User: The target is a helix-turn-helix protein from the Rhizobium/Agrobacterium group.

Target sequence: MITAAQIRGARAMIGLSLEELSTASNLPVSAVAAVETEDAAPASNIVHALKAALEAHGIVFLASGNLDAGGPGIRLKLRDDEDDGIRPENLNSTNDD

Starting minibinder: DSLVRVTVVYRGGILRVRVGDFRIEAETTDKKRIRRILRFVRELLRDQPNYEIDFEVIELKELQ

The two are predicted to dock like this:
């Protein structure tokens, strides 16, 4: 189950405006805003649309109590730019021990 | 009710935040994105009357 806090956090991480998320999810802006401010579970079709739009922008939703998450969360998908694209020619030599 | 523990760690391009049981992980060097995440964390804390902050910030000085 995805919470309002997860949706709000995911949008903040990506940097989408409410209007941009509305467009990406094909939902009215008012529906998106209502989901983000509700403590109660929103309608499932609205949650699914928001989840899909946010996942398309690189979000991974961590469900409450599922798997090993321990609680709800959000994760932004990994980018390789942190490694600065260092060529792996030396990686084969790590095989010698 | 109660005590909400908050941790904020940024190291090696990976931001990891916990607010109680809520977890945030972002692999990013974009300071604007990091600032947006930290603002969201502050907003979560505005609704918490009691919280305990236990954090280590390695290098986020431009995002104060």

Every structure and binding outcome discussed here is computed rather than measured.

The first variant changes the binder's helix: F to V at position 40 and E to L at 43. F40 rests on target R8 and G9, and E43 forms a salt bridge with that arginine. I only have budget for variants that improve predicted binding. Does this qualify?

Advisor: It doesn't; predicted binding goes down. The binder shifts, V40 meets target G9, A12 and M13, and L43 lies against R8 without pairing charges. Binder R33 also loses target M13. The missing ring, the missing salt bridge or both could be responsible.

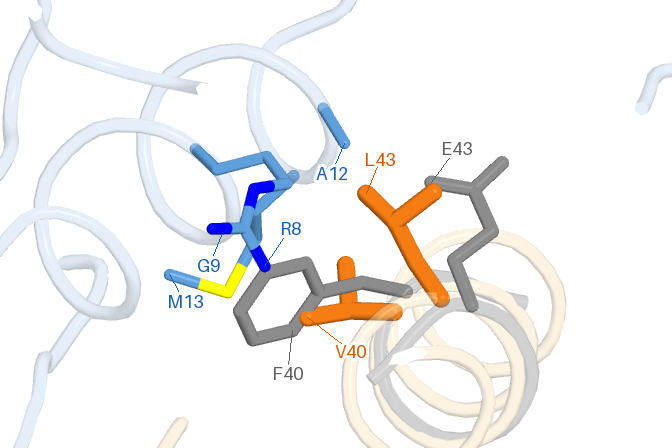
Binder mutations F40V and E43L by target R8, G9, A12 and M13, with old side chains gray, new ones orange and target residues blue. Each close-up shows one of several predicted models, with close polar atoms joined by dashes; the text goes by what most predictions agree on, which may be fewer bonds.

User: Next is E to Q at position 27 and R to S at 36. Strand residue E27 touches target L78, while R36 hydrogen-bonds to the target backbone at A12, M13 and I14. Is this variant predicted to bind more strongly?

Advisor: No, it appears to bind more weakly. Q27 keeps L78, but S36 touches only A12. Serine is probably too short to replace arginine's hydrogen bonds.

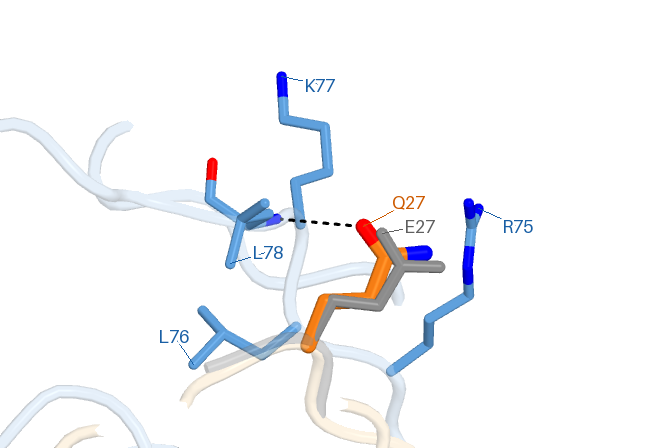
E27Q beside target R75, L76, K77 and L78.

User: Judge G to K at position 13, a binder loop site with no stable target contact, plus R to T at 36, replacing that same arginine. Does predicted binding drop?

Advisor: Yes, it drops. K13 finds no partner, and T36 only grazes target A12. Losing R36 is the likely cost again, though neither variant isolates it.

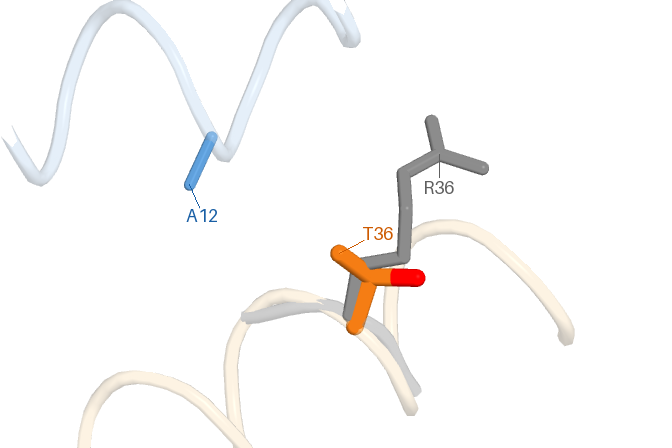
R36T near target A12.

User: What about P to E at position 49 and E to V at 62, both loop sites without lasting target contacts? Does that earn a place in my budget?

Advisor: It doesn't; predicted binding is flat. Neither new residue engages the target, which may explain the indifference.

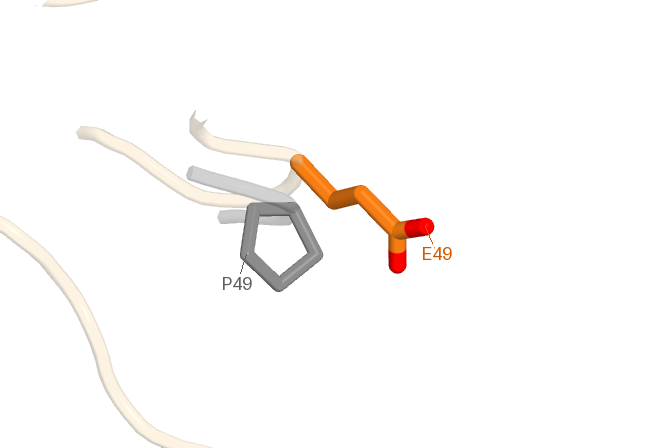
P49E, with no target residue close enough to draw.

User: Take F to L at position 22, I to M at 37 and F to L at 40. F22 nestles among target A5, Q6, P72, G73 and I74, I37 touches M13, and F40 covers R8 and G9. Is stronger binding predicted?

Advisor: No, it appears far weaker, with no reliable placement on the target. All the replacements are hydrophobic, so shape probably matters: flat rings can cover small residues such as glycine in a way leucine cannot.

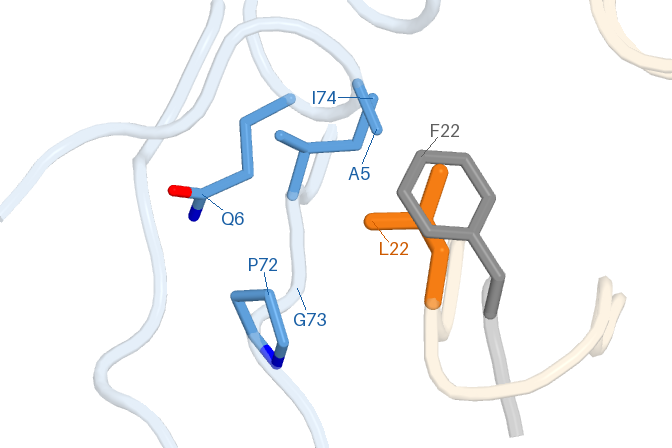
F22L with target A5, Q6, P72, G73 and I74.

User: Judge T to R at position 29, in a loop, and D to R at 54, in the last strand. Neither original holds a target contact. Does predicted binding drop?

Advisor: No, it holds steady. Neither arginine settles on the target, so the extra positive charge seems to go unused.

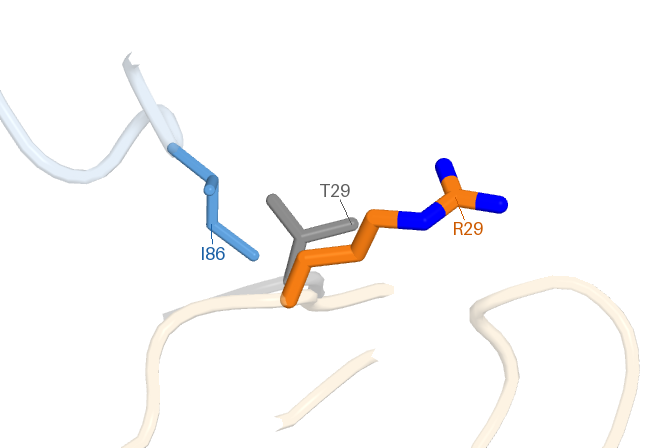
T29R near target I86.

User: Now R to S at position 23, F to Q at 40 and E to D at 43. R23 touches target A69 and pairs through its backbone with P72 and I74; F40 and E43 both meet R8. Is this worth funding?

Advisor: It isn't; predicted binding falls sharply, and the binder's position becomes uncertain. Glutamine lacks the ring and aspartate has less reach, but serine may share the blame.

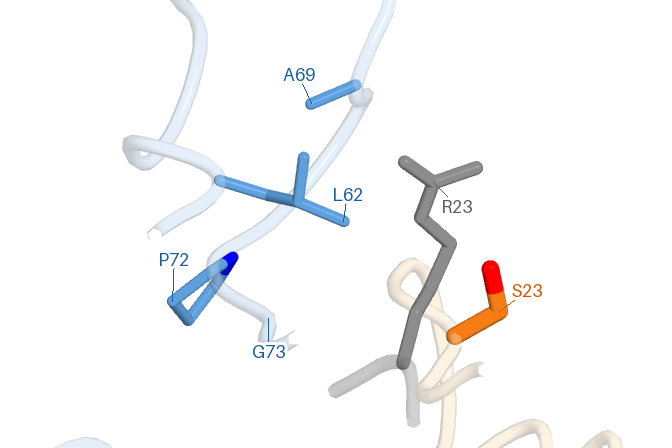
R23S with target L62, A69, P72 and G73.

User: Consider E to F at position 25 and A to N at 26. E25 makes backbone hydrogen bonds with target I74 and L76 and lies against R75; A26 brushes M13 and L76. Is this predicted to bind more strongly?

Advisor: No, it appears much weaker, and no convincing complex emerges. Larger side chains may disturb the pairing of binder and target strands.

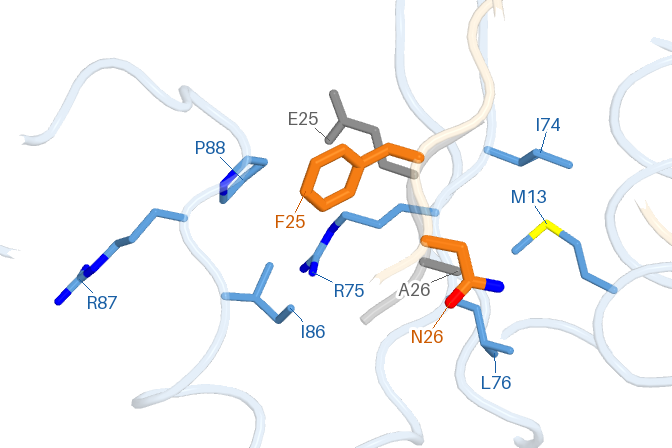
E25F and A26N with target M13, I74, R75 and L76.

User: Judge I to D at position 24 and E to S at 27, whose original residues touch target I74 and L78 respectively. Does predicted binding drop?

Advisor: Yes, steeply, leaving no trustworthy binding mode. I suspect D24, since burying a charge against isoleucine is costly, although S27 comes with it.

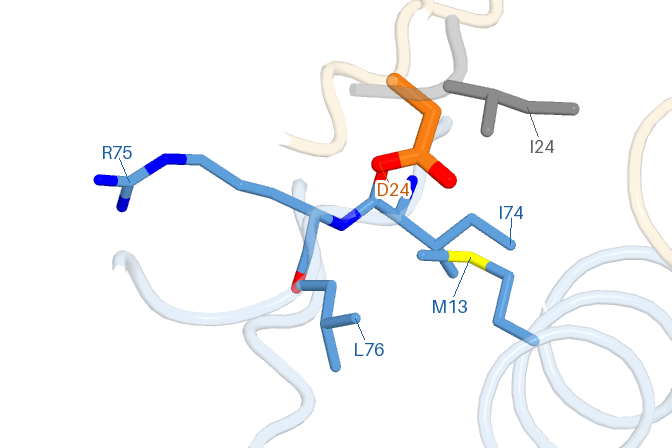
I24D with target M13, I74, R75 and L76.

User: Next come G to M at position 12, A to E at 26 and E to A at 43. Loop residue G12 has no stable contact, A26 skims target M13 and L76, and E43 pairs with R8. Does this qualify for my budget?

Advisor: It doesn't; predicted binding goes far down, with no dependable arrangement. E26 may push charge into a tight hydrophobic spot, and alanine cannot form the salt bridge.

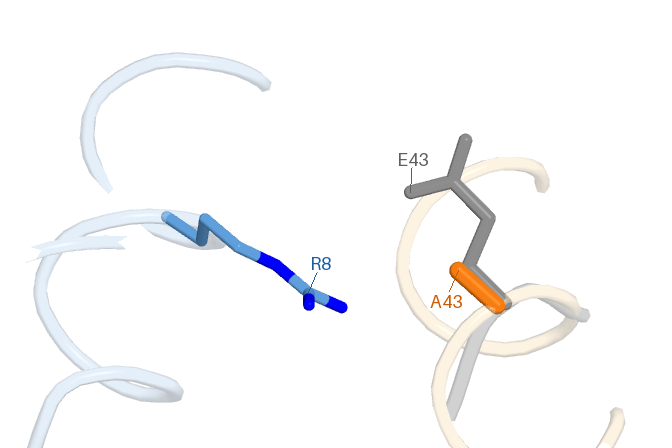
E43A opposite target R8.

User: Try D to S at both positions 1 and 30, loop sites with no persistent target contact. Is stronger binding predicted?

Advisor: Yes, it appears to bind more strongly, and this variant becomes the parent. S1 stays free, while S30 hydrogen-bonds to target D84. That stretch of the target is acidic, so removing a nearby negative charge plausibly relieves repulsion.

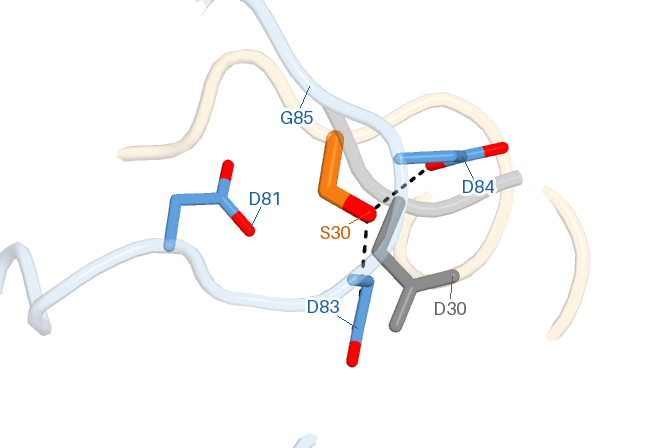
D30S near target D81, D83, D84 and G85.

User: Judge S to P at position 2 and E to P at 27. S2 makes no steady contact. In this parent, E27 hydrogen-bonds to the target backbone at L76 and L78 and rests on L78. Does predicted binding drop?

Advisor: No, it climbs, so both prolines carry forward. P2 has no target partner, and P27 sits against L76 without the old hydrogen bonds. Proline may stiffen the strand's end or help by removing another acid; the contacts alone don't explain the gain.

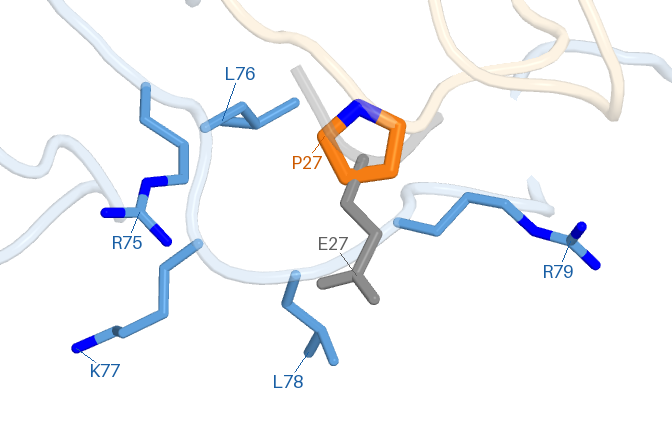
E27P beside target R75, L76, K77, L78 and R79.

User: How about E to N at position 25 and S to Y at 30? E25 pairs with the target strand, while S30 has no stable contact in this parent. Should I pay for it?

Advisor: No; predicted binding is flat. N25 preserves the backbone bonds to target I74 and L76 and the contact with R75, while Y30 finds no partner. Neither glutamate at 25 nor serine at 30 seems essential.

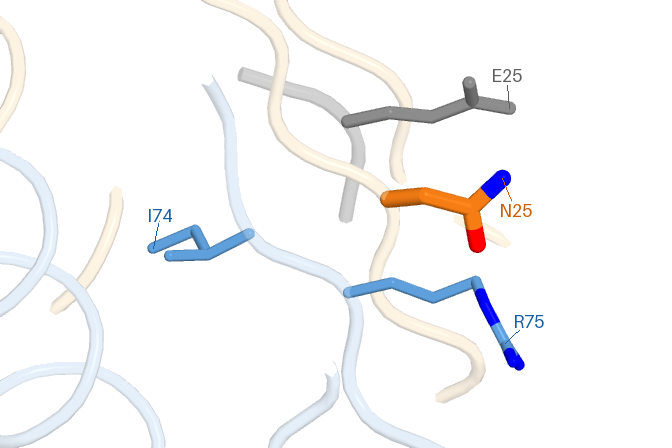
E25N beside target I74 and R75.

User: Take F to Y at position 55, in the last strand, and K to E at 61, in a loop. Neither original engages the target. Is this predicted to bind more strongly?

Advisor: No, it appears comparable. The binder shifts, but neither replacement gains a lasting contact.

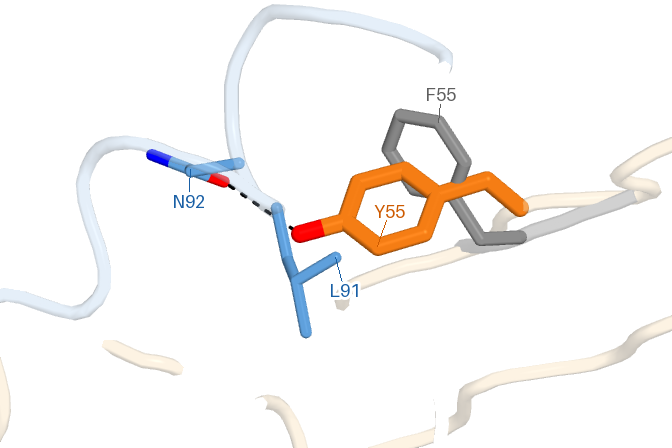
F55Y near target L91 and N92.

User: Judge A to F at position 26, P to A at 27 and R to Y at 33. A26 grazes target M13 and L76, and P27 touches L76. Helix residue R33 lies against both and hydrogen-bonds to M13's backbone. Does predicted binding drop?

Advisor: Yes, drastically, and the binder has no credible placement. Two new rings may overcrowd the patch around M13 and L76, though losing the proline could also matter.

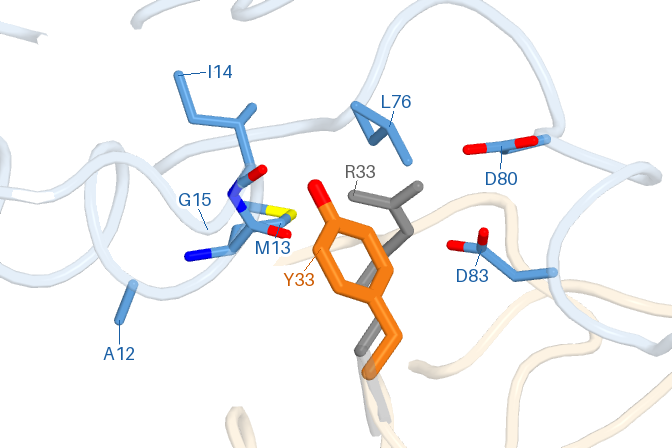
R33Y with target A12, M13, I14, G15 and L76.

User: Now G to D at position 13, F to Y at 55 and V to G at 57, none of which holds a target contact. Does this qualify for the budget?

Advisor: It qualifies; predicted binding goes up, making this the parent. The new residues make no steady contacts either, although binder R23 now touches target G70. The cause is unclear, and may be indirect.

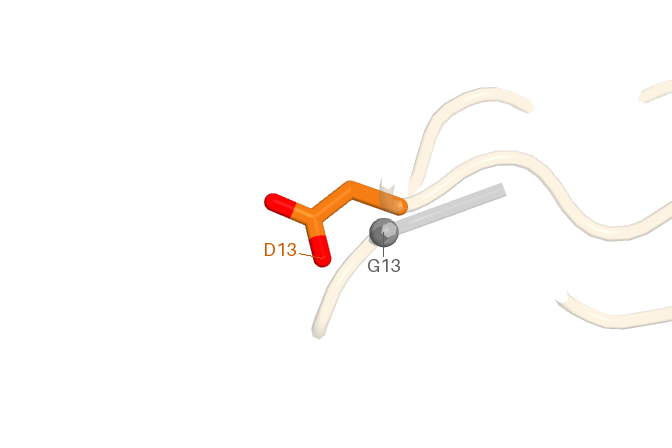
G13D, with no target residue close enough to draw.

User: Consider E to M at position 25, T to Q at 29 and F to V at 40. E25 pairs with the target strand, T29 has no partner, and F40 now covers target A5, R8 and G9. Is stronger binding predicted?

Advisor: No, it appears far weaker. M25 keeps the strand contacts and Q29 stays free, but V40 retains only G9. The lost ring is the likeliest cause.

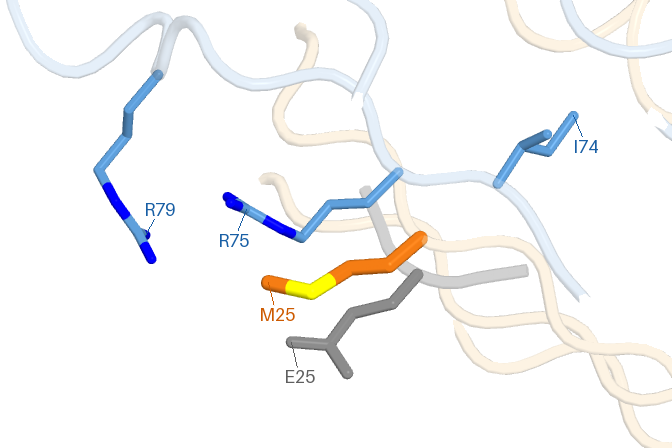
E25M beside target I74, R75 and R79.

User: Which design comes out best, and what does this target want?

Advisor: The last parent, predicted to bind far better than the start, with a confidently modelled interface. It carries S1, P2, D13, P27, S30, Y55 and G57.

Its sequence: SPLVRVTVVYRGDILRVRVGDFRIEAPTTSKKRIRRILRFVRELLRDQPNYEIDYEGIELKELQ

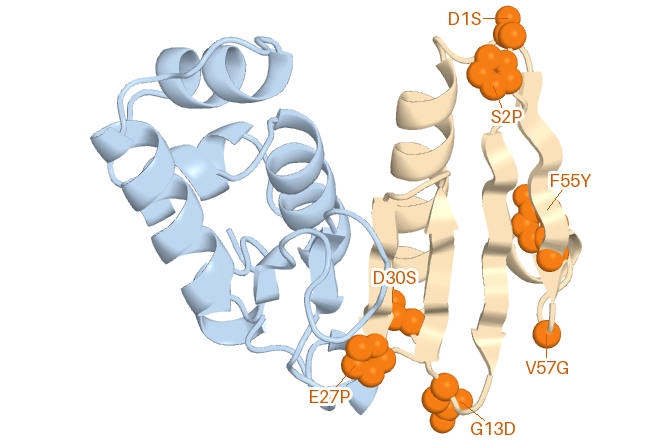
The whole final complex, target pale blue and binder pale orange, with side chains that differ from the start as orange spheres.

The predictions favor a binder strand whose positions 23 and 25 pair through the backbone with target P72, I74 and L76. Around it they favor aromatic F22 and F40 over the target's small helix residues, hydrophobic I24 against I74 and I37 against M13, a small residue at 26 and proline at 27.

They also favor long, positive side chains. In the final model, binder R33 and R36 hydrogen-bond to the target backbone around M13 and form salt bridges with E82, while R23 pairs with D68. Position 30 seems best uncharged, with serine hydrogen-bonding to E82. Keeping binder E43 is prudent, although its salt bridge is absent from that model.

Since mutations always come in groups, individual roles remain inferences, but the predictions argue against shortening the interface arginines, replacing the rings at 22 and 40, enlarging position 26 or putting an acid at 24.